A good binder for this site has to solve two problems at once. The surface it must cover mixes greasy residues (leucines, a tryptophan, a phenylalanine and several prolines) with charged ones, including two neighbouring arginines and a few acids. Nonpolar side chains are needed to cover the first group, and charged or hydrogen-bonding ones to satisfy the second, each in the right place.

The target is a DUF2203 family protein from Actinomycetota, and the binder is a 92-residue minibinder. Nothing here was measured: the structures are predictions, and the effect of each change was inferred from how a structure prediction model scored the interface. Whether any of these designs really binds is unknown.

Target sequence: MDEFTLDEARALMPELRERAAIIVRLRADLAELSHALRVGRSGGGGVAEAKALEAHLEEALSWFGARGIEVKGIAPLLLDFPARLDGESVRLCWLEGDVQLAWYHRTDLGFPGRRPLPN

Starting binder: SDGEIFKFSSDQLELMAREFSKFLSYLLPDKLSPEKVEELERELLKSFPNGEFTVEDVIQFARKRFGGLSPETERLIRIFFREFRAFAERNR

In silico complex, binder last:
């Protein structure tokens, strides 16, 4: 599995934020449709529409994996970039809503070890 | 799930209190000194001595301790405990 430098991961931020926005929208649309299906207001094609949204969400999520970015969760979207700081295995950590890549955590502890990057 | 009660061993509770105190300190408007982080760790252990609590219990503790919390800080606390439980399960 490839490791990122900080500069490499930060260079992806504009496109990553665009992709994340797509996921947030698809997640919201799917949640809304799921509610409509439960209350019987979706019309006859609702299950097919839900499957289409799920397929779009899976496709959108695949962008991250293709680049070696780990998807740790989707509600909220939590992304980890395998990296190394001063010889230590870490994850550069991006959470839905972050503008910059400014956090990391030790690989072993995960998100609870989230600490600000020195720069 | 909503309202799920965590049950942490003594060792897990000690780790949680230490790591959560550090995690939270970076989210406050005025960062805590190292001494104040240690104090927060001890307060957490005192507040949850049997390792049984919900994330809402922790949020209420933090609201009381710091005079309120931003919605973003509360969101981050929820993520912390979801992920900490996953870590604890992997390292049983």
């Amino acid at each position: 599995m490839d490791e990122f430098t900080l500069d490499e991961a930060r260079a992806l931020m504009p496109e990553l934020r665009e992709r994340a926005a797509i996921i947030v929208r698809l997640r919201a649309d799917l949640a809304e449709l799921s509610h409509a299906l439960r209350v019987g207001r979706s019309g006859g094609g609702g299950v097919a529409e839900a499957k289409a949204l799920e397929a779009h969400l899976e496709e959108a999520l695949s962008w991250f994996g293709a680049r070696g970015i780990e998807v740790k969760g989707i509600a909220p979207l939590l992304l980890d970039f395998p990296a190394r700081l001063d010889g230590e295995s870490v994850r550069l950590c991006w959470l839905e809503g972050d503008v910059q890549l400014a956090w990391y955590h030790r690989t072993d502890l995960g998100f609870p070890g989230r600490r600000p990057l020195p720069n | 799930s909503d309202g799920e009660i965590f049950k942490f061993s003594s060792d897990q509770l000690e780790l949680m209190a230490r790591e959560f105190s550090k995690f939270l300190s970076y989210l406050l408007p005025d960062k805590l000194s190292p001494e104040k982080v240690e104090e927060l760790e001890r307060e957490l252990l005192k507040s949850f001595p049997n390792g049984e609590f919900t994330v809402e219990d922790v949020i209420q503790f933090a609201r009381k301790r710091f005079g309120g919390l931003s919605p973003e800080t509360e969101r981050l606390i929820r993520i912390f405990f979801r992920e900490f439980r996953a870590f604890a399960e992997r390292n049983r």

The starting binder met the target with helices 1 and 4. Helix 1 placed E19, K22, F23 and Y26 near the target's W103, L109, F111 and the R114–P116 stretch. Helix 4 placed I79, F80, E83, F84 and F87 across the target's P76, L95, F111, P112, D108 and L109.

## Positions 22 and 76

Carrying K22→I and L76→F, the binder was predicted to bind far worse than the running best, which remained the starting design. K22 had lain against the target's R115, positive beside positive. I22 kept that contact and removed the repulsion, but it offered the arginine no partner. F76 settled on the target's L95, which L76 had only grazed. Meanwhile R75 lost its hydrogen bond to the backbone of the target's E96, a loss that may have contributed.

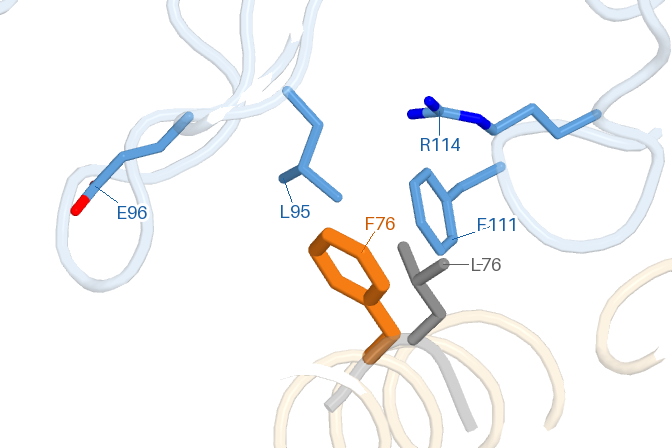
The L76→F substitution near the target's L95, E96, F111 and R114, with the old side chain in gray, the new one in orange and the target's residues in blue. Only one of the repeated predictions is pictured each time, with dashes for its possible hydrogen bonds; the discussion ignores those that don't recur across predictions.

## Positions 23 and 76

The F23→L, L76→V variant of the binder was predicted to lose a great deal of affinity, so neither change was kept. F23, on helix 1, had covered the target's F111 and R114. With the substitutions, the model gave no pose reliable enough to read new contacts from. Leucine is smaller than phenylalanine and cannot hydrogen-bond through its side chain, so it may have given up contact without gaining anything polar in return.

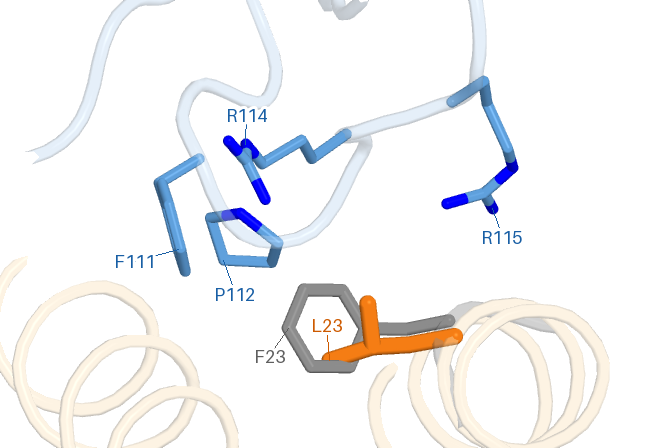
The F23→L substitution near the target's F111, P112, R114 and R115, with the variant laid onto the earlier design's pose.

## Positions 22 and 92

With K22→E and R92→Q, the overall complex seemed more tightly bound in the model, and both substitutions were carried forward. K22 had set its positive charge near the target's R115; E22 formed a salt bridge with that same arginine. Swapping repulsion for attraction is the likely reason. Position 92, in the loop at the binder's end, had no steady contact with the target before or after, so it probably mattered less.

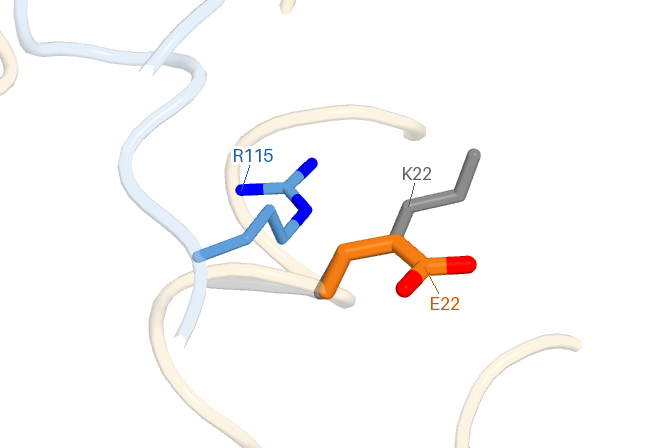
The K22→E substitution beside the target's R115.

## Positions 26, 76 and 83

Y26→T, L76→R and E83→K, compared with the running best, were predicted to reduce affinity for the target severely, and all three were dropped. Y26 had rested on the target's W103, R115 and P116, L76 on L95, and E83 on F111 and P112. No trustworthy pose came back for the variant. Threonine is much smaller than tyrosine, so lost coverage around W103 may be part of the story, but the three changes cannot be separated.

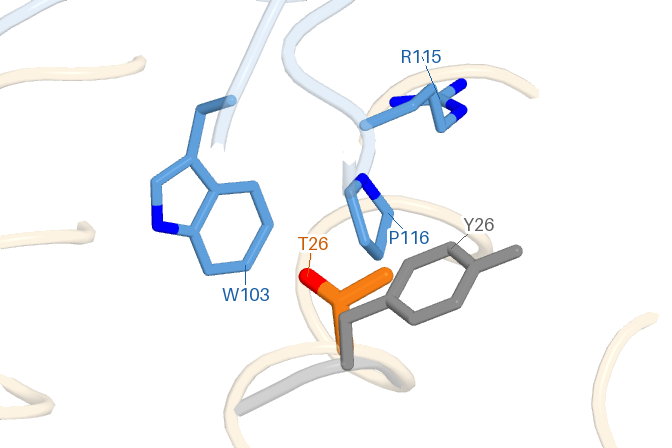
The Y26→T substitution near the target's W103, R115 and P116, with the variant laid onto the earlier design's pose.

## Positions 19, 82, 83 and 87

The E19→D, R82→L, E83→F, F87→I variant was predicted to bind the target far worse, and the running best stood. E19 had touched the target's L109 and formed a salt bridge with R115. F87 had covered D108 and L109, E83 had sat on F111 and P112, and R82 had brushed A75. The new pose was too uncertain to interpret. Aspartate is shorter than glutamate and may not have reached R115 as well.

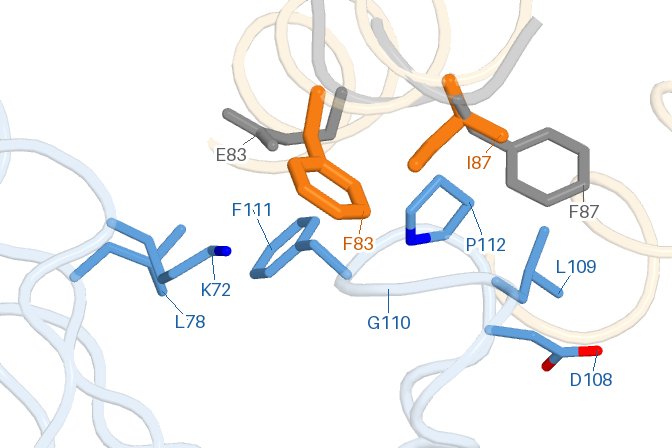
The E83→F and F87→I substitutions near the target's K72, L78, D108, L109, G110, F111 and P112, with the variant laid onto the earlier design's pose.

## Positions 22, 80 and 83

Carrying E22→L, F80→Q and E83→M, the binder was predicted to bind far worse than the running best, so it was set aside. E22 had its salt bridge with the target's R115, while F80 and E83 both leaned on P112, with E83 also reaching F111. The model could not place this variant dependably. Leucine has no charge to pair with an arginine, which is one plausible cause among three changes.

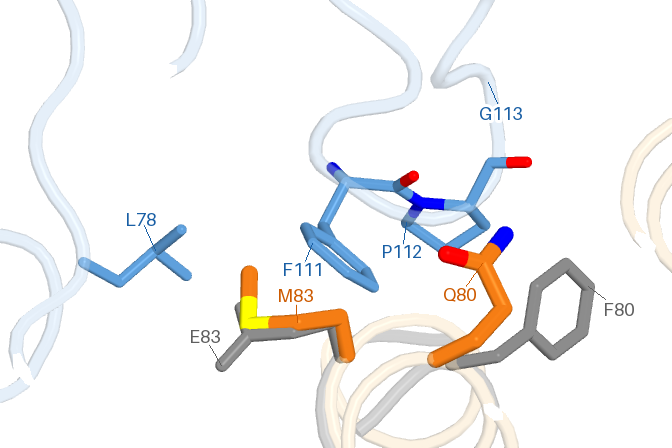
The F80→Q and E83→M substitutions near the target's L78, F111, P112 and G113, with the variant laid onto the earlier design's pose.

## Positions 22, 76, 79 and 87

The E22→F, L76→I, I79→L, F87→L variant of the binder was predicted to lose much of its affinity, and nothing was carried forward. I79 had touched the target's P76, L95 and F111, L76 had met L95, F87 had covered D108 and L109, and E22 had paired with R115. Their replacements had no clear pose. F87→L removed an aromatic ring from beside L109, which may have hurt.

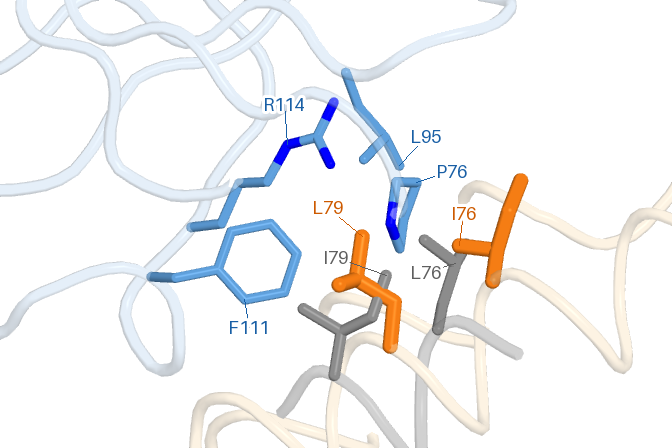
The L76→I and I79→L substitutions near the target's P76, L95, F111 and R114.

## Positions 22, 79 and 80

With E22→Y, I79→A and F80→M, the overall complex seemed far more loosely bound in the model, leaving the running best unchanged. This design altered the salt bridge to the target's R115, the nonpolar contact with P76, L95 and F111, and the ring against P112. The variant's own contacts could not be read with confidence. Alanine is probably too small to fill the space isoleucine had occupied.

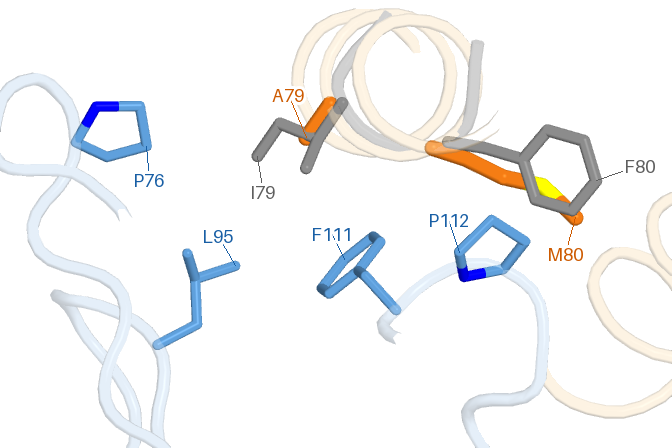
The I79→A and F80→M substitutions near the target's P76, L95, F111 and P112, with the variant laid onto the earlier design's pose.

## Positions 83 and 90

E83→V and R90→L, compared with the running best, were predicted to reduce affinity for the target sharply; neither was retained. E83 had rested on the target's F111 and P112, and R90, near the end of helix 4, had lightly touched D108 and L109. Again the pose was unreliable. Leucine cannot offer the positive charge that arginine held near acidic D108, a possible reason for the drop.

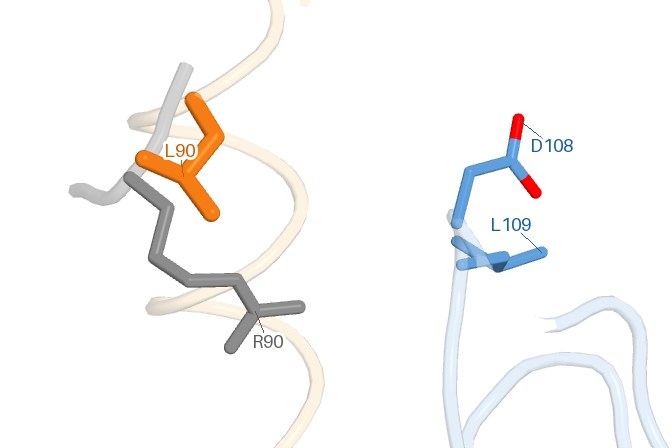
The R90→L substitution near the target's D108 and L109, with the variant laid onto the earlier design's pose.

## Positions 23, 27, 47 and 79

The F23→Q, L27→E, S47→E, I79→L variant was predicted to bind the target better, and all four substitutions were carried forward. Q23 gave up the ring, but its side chain hydrogen-bonded to the backbone of the target's F111 and P112 while still lying on R114. L79 kept L95 and F111 and exchanged P76 for L78. E27 just reached W103, and E47, on helix 2, touched nothing. There were costs: E22 lost its salt bridge with R115, and R75 its hydrogen bond to E96. The new hydrogen bonds from Q23 may have outweighed them.

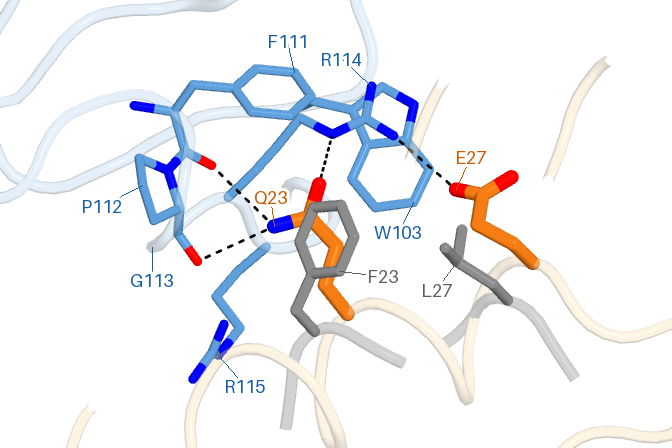
The F23→Q and L27→E substitutions near the target's W103, F111, P112, G113, R114 and R115.

## Positions 22 and 80

Carrying E22→W and F80→V, the binder was predicted to bind far worse than the running best, and both were discarded. E22 now lay against the target's R115 without a salt bridge, and F80 still covered P112. The model offered no firm pose for the replacements. Tryptophan is large but uncharged, so it probably could not replace a negative charge beside R115.

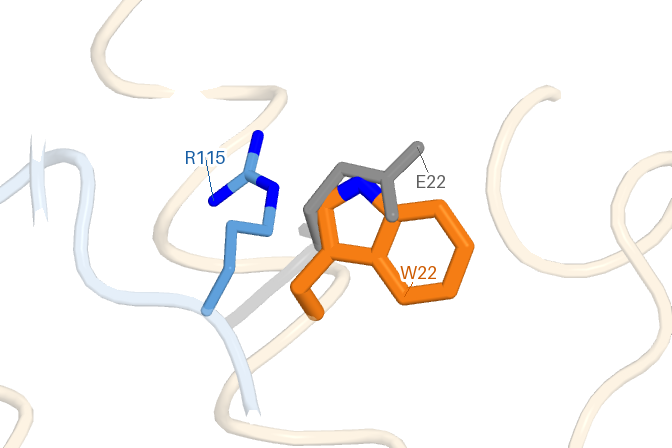
The E22→W substitution near the target's R115, with the variant laid onto the earlier design's pose.

## Positions 72, 75 and 87

The E72→R, R75→M, F87→Y variant of the binder was predicted to gain affinity, and all three changes joined the running best. E72 and R75, on helix 4, had made no steady contact. R72 formed a salt bridge with the target's D98 and a hydrogen bond to the backbone of E96, while M75 lay against P76 and L95. Y87 kept F87's contacts with D108 and L109. Giving acidic D98 a positive partner plausibly helped, though the three changes arrived together.

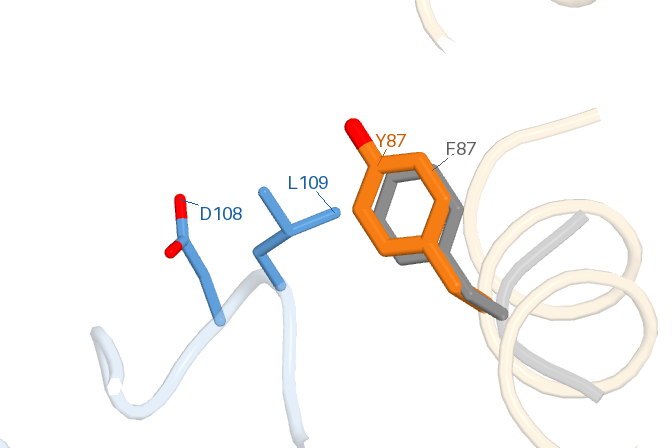
The F87→Y substitution near the target's D108 and L109.

## Positions 26, 75 and 79

With Y26→H, M75→R and L79→F, the overall complex seemed much more loosely bound in the model, so the running best held. H26 kept the target's W103 but lost P116. R75 only skimmed P76 and let go of L95, and F79 also lost L95 while keeping L78 and F111. E27's salt bridge with R114 disappeared too. The weakened nonpolar contact around L95 is a reasonable suspect.

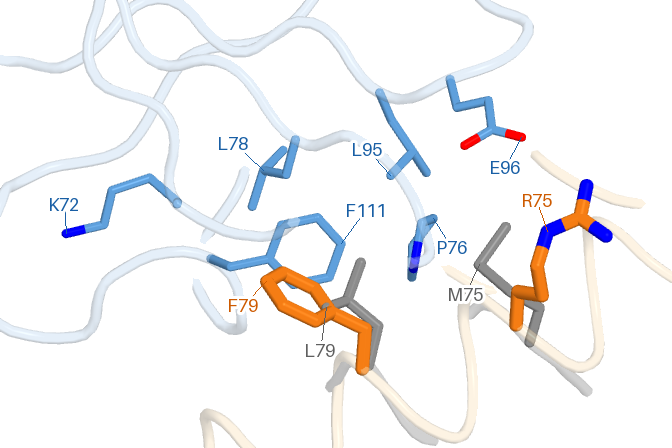
The M75→R and L79→F substitutions near the target's K72, P76, L78, L95, E96 and F111.

## Positions 19, 22, 26 and 87

E19→R, E22→M, Y26→N and Y87→L, compared with the running best, were predicted to reduce affinity for the target drastically. None was kept. R19 lost the salt bridge with the target's R115 and made only slight contact with L109 and P112. M22 merely grazed R115, and L87 lost D108. N26 still touched W103 and P116. Reversing the charge at position 19, close to an arginine, probably did some of the damage.

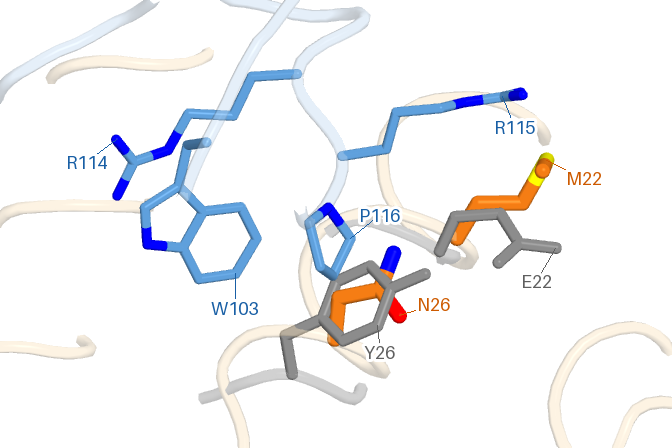
The E22→M and Y26→N substitutions near the target's W103, R114, R115 and P116.

## Positions 26, 82 and 90

The Y26→D, R82→M, R90→Q variant was predicted to bind the target far worse, and it was not adopted. D26 lost both W103 and P116 on the target, and M82 lost R82's light contacts around K72 and L78. Q90 kept the hydrogen bond to the backbone of D108. Y87 gained P112 and G113, but E22 came away from R115. A small, charged aspartate is a poor stand-in for tyrosine beside tryptophan, which may explain much of this.

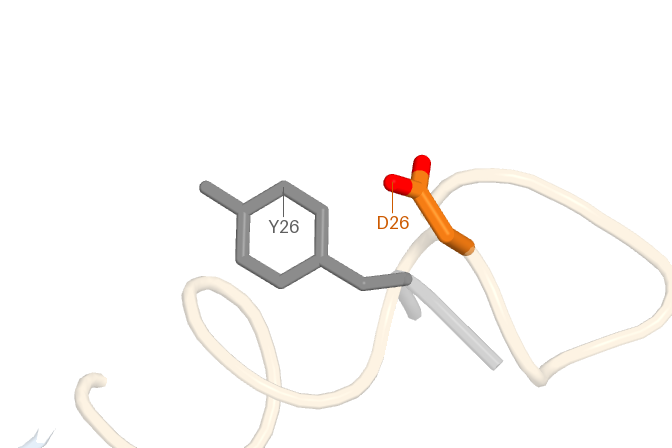
The Y26→D substitution, with the old binder laid onto the new pose and no target residue close enough to be drawn.

## Positions 19, 23 and 90

Carrying E19→Q, Q23→R and R90→I, the binder was predicted to bind far worse than the running best, which stayed in place. Q19 lost the salt bridge with the target's R115 and shifted from L109 to P112. R23 touched F111 and hydrogen-bonded to the backbone of R114, but its positive charge sat close to R114's own. I90 lost the hydrogen bond to D108. Repulsion between arginines may have offset what R23 gained.

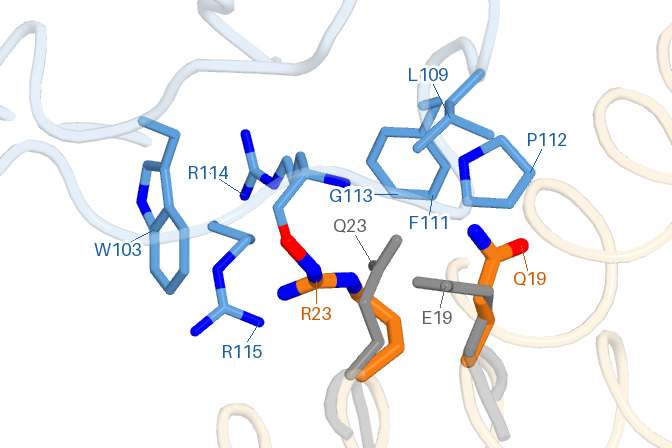
The E19→Q and Q23→R substitutions near the target's W103, L109, F111, P112, G113, R114 and R115.

## Positions 23 and 26

The Q23→D, Y26→A variant of the binder was predicted to lose affinity heavily, and both residues reverted. D23 formed a salt bridge with the target's R114, but the hydrogen bonds to F111 and P112 were gone, as was E27's salt bridge with R114. A26 barely met W103. F20 gained contact with L109, P112 and G113, evidently not enough to compensate. Alanine's small size probably left W103 poorly covered.

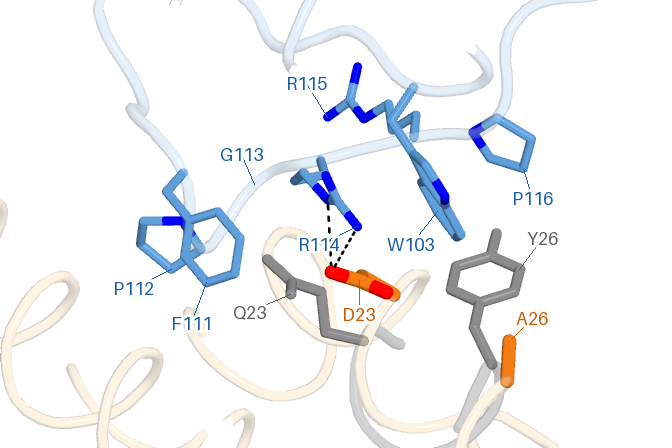
The Q23→D and Y26→A substitutions near the target's W103, F111, P112, G113, R114, R115 and P116.

## Positions 10, 23, 26 and 76

With S10→P, Q23→R, Y26→G and L76→I, the overall complex seemed far less tightly bound in the model, and the running best was unchanged. R23 hydrogen-bonded to the backbone of the target's P112 and R114 but brought positive charge near R115. I76 kept L95 and added F111. Position 10 touched nothing either way. G26 has no side chain to cover W103, a likely weakness, though not one that can be isolated here.

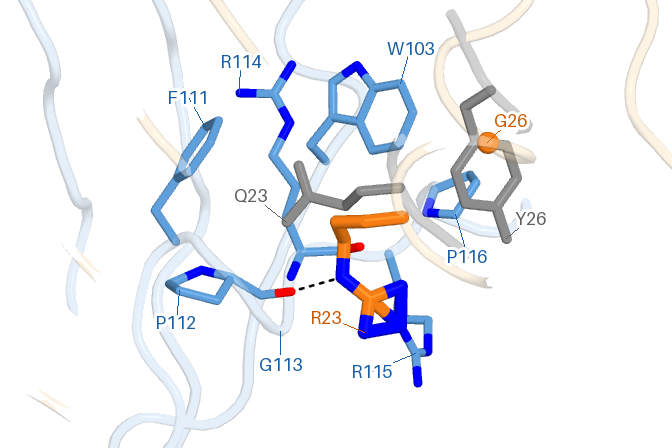
The Q23→R and Y26→G substitutions near the target's W103, F111, P112, G113, R114, R115 and P116.

## Positions 23, 72, 75 and 82

Q23→Y, R72→K, M75→F and R82→Y, compared with the running best, were predicted to reduce affinity for the target, plainly but less drastically than the other rejected designs. Y23 covered the target's F111, P112 and R114 but lost Q23's hydrogen bonds. K72 only brushed D98, without a salt bridge, and lost E96. F75 kept P76 and L95, while Y82 touched nothing steadily. The missing polar contacts are the likeliest explanation.

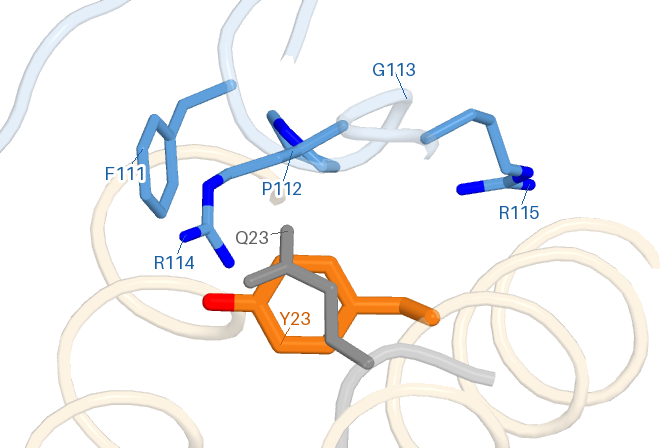
The Q23→Y substitution near the target's F111, P112, G113, R114 and R115.

## The best design

The overall best was therefore the design that brought in E72→R, R75→M and F87→Y on top of the earlier gains. It was predicted to bind far better than the starting binder, with a confidently modelled interface.

Best binder: SDGEIFKFSSDQLELMAREFSEQLSYELPDKLSPEKVEELERELLKEFPNGEFTVEDVIQFARKRFGGLSPRTEMLIRLFFREFRAYAERNQ

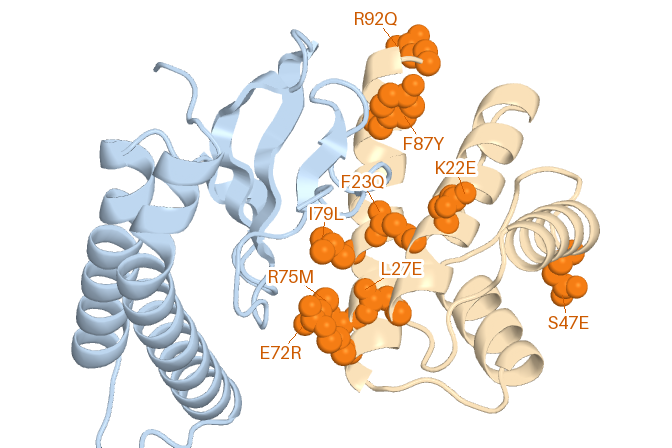
The whole final complex, with the target in pale blue, the binder in pale orange and the side chains that differ from the start shown as orange spheres.

## What this target wants from a binder

Every design combined substitutions, so these lessons are what the predictions favor, not proven rules for single residues.

On helix 1, the predictions favor negative charge facing the target's arginines: glutamate at 19 and 22, with E27 pairing with R114. Uncharged or positive replacements at 19 and 22 appeared only in losing designs, apart from the lysine the binder started with at 22. Position 23 favors glutamine, which reaches the backbone of F111 and P112; leucine, arginine, aspartate and tyrosine all came with losses. Position 26 favors tyrosine over W103 and P116, and none of its six smaller replacements appeared in a winning design.

On helix 4, R72 suits D98 and E96, and R90 suits D108. Nonpolar M75, L76 and L79 serve the strip around P76, L78, L95 and F111, where alanine or added charge is best avoided. Size alone is no guide, since phenylalanine at 75, 76 or 79 also came with losses. Aromatic rings look best at 80, against P112, and at 87, beside D108 and L109. E83 is worth keeping, although its contacts with F111 and P112 do not explain why. F84 also covers P112, but it was never varied.

The broad pattern is to match charge with opposite charge, cover grease with well-fitted grease, and avoid placing positive side chains near R114 and R115.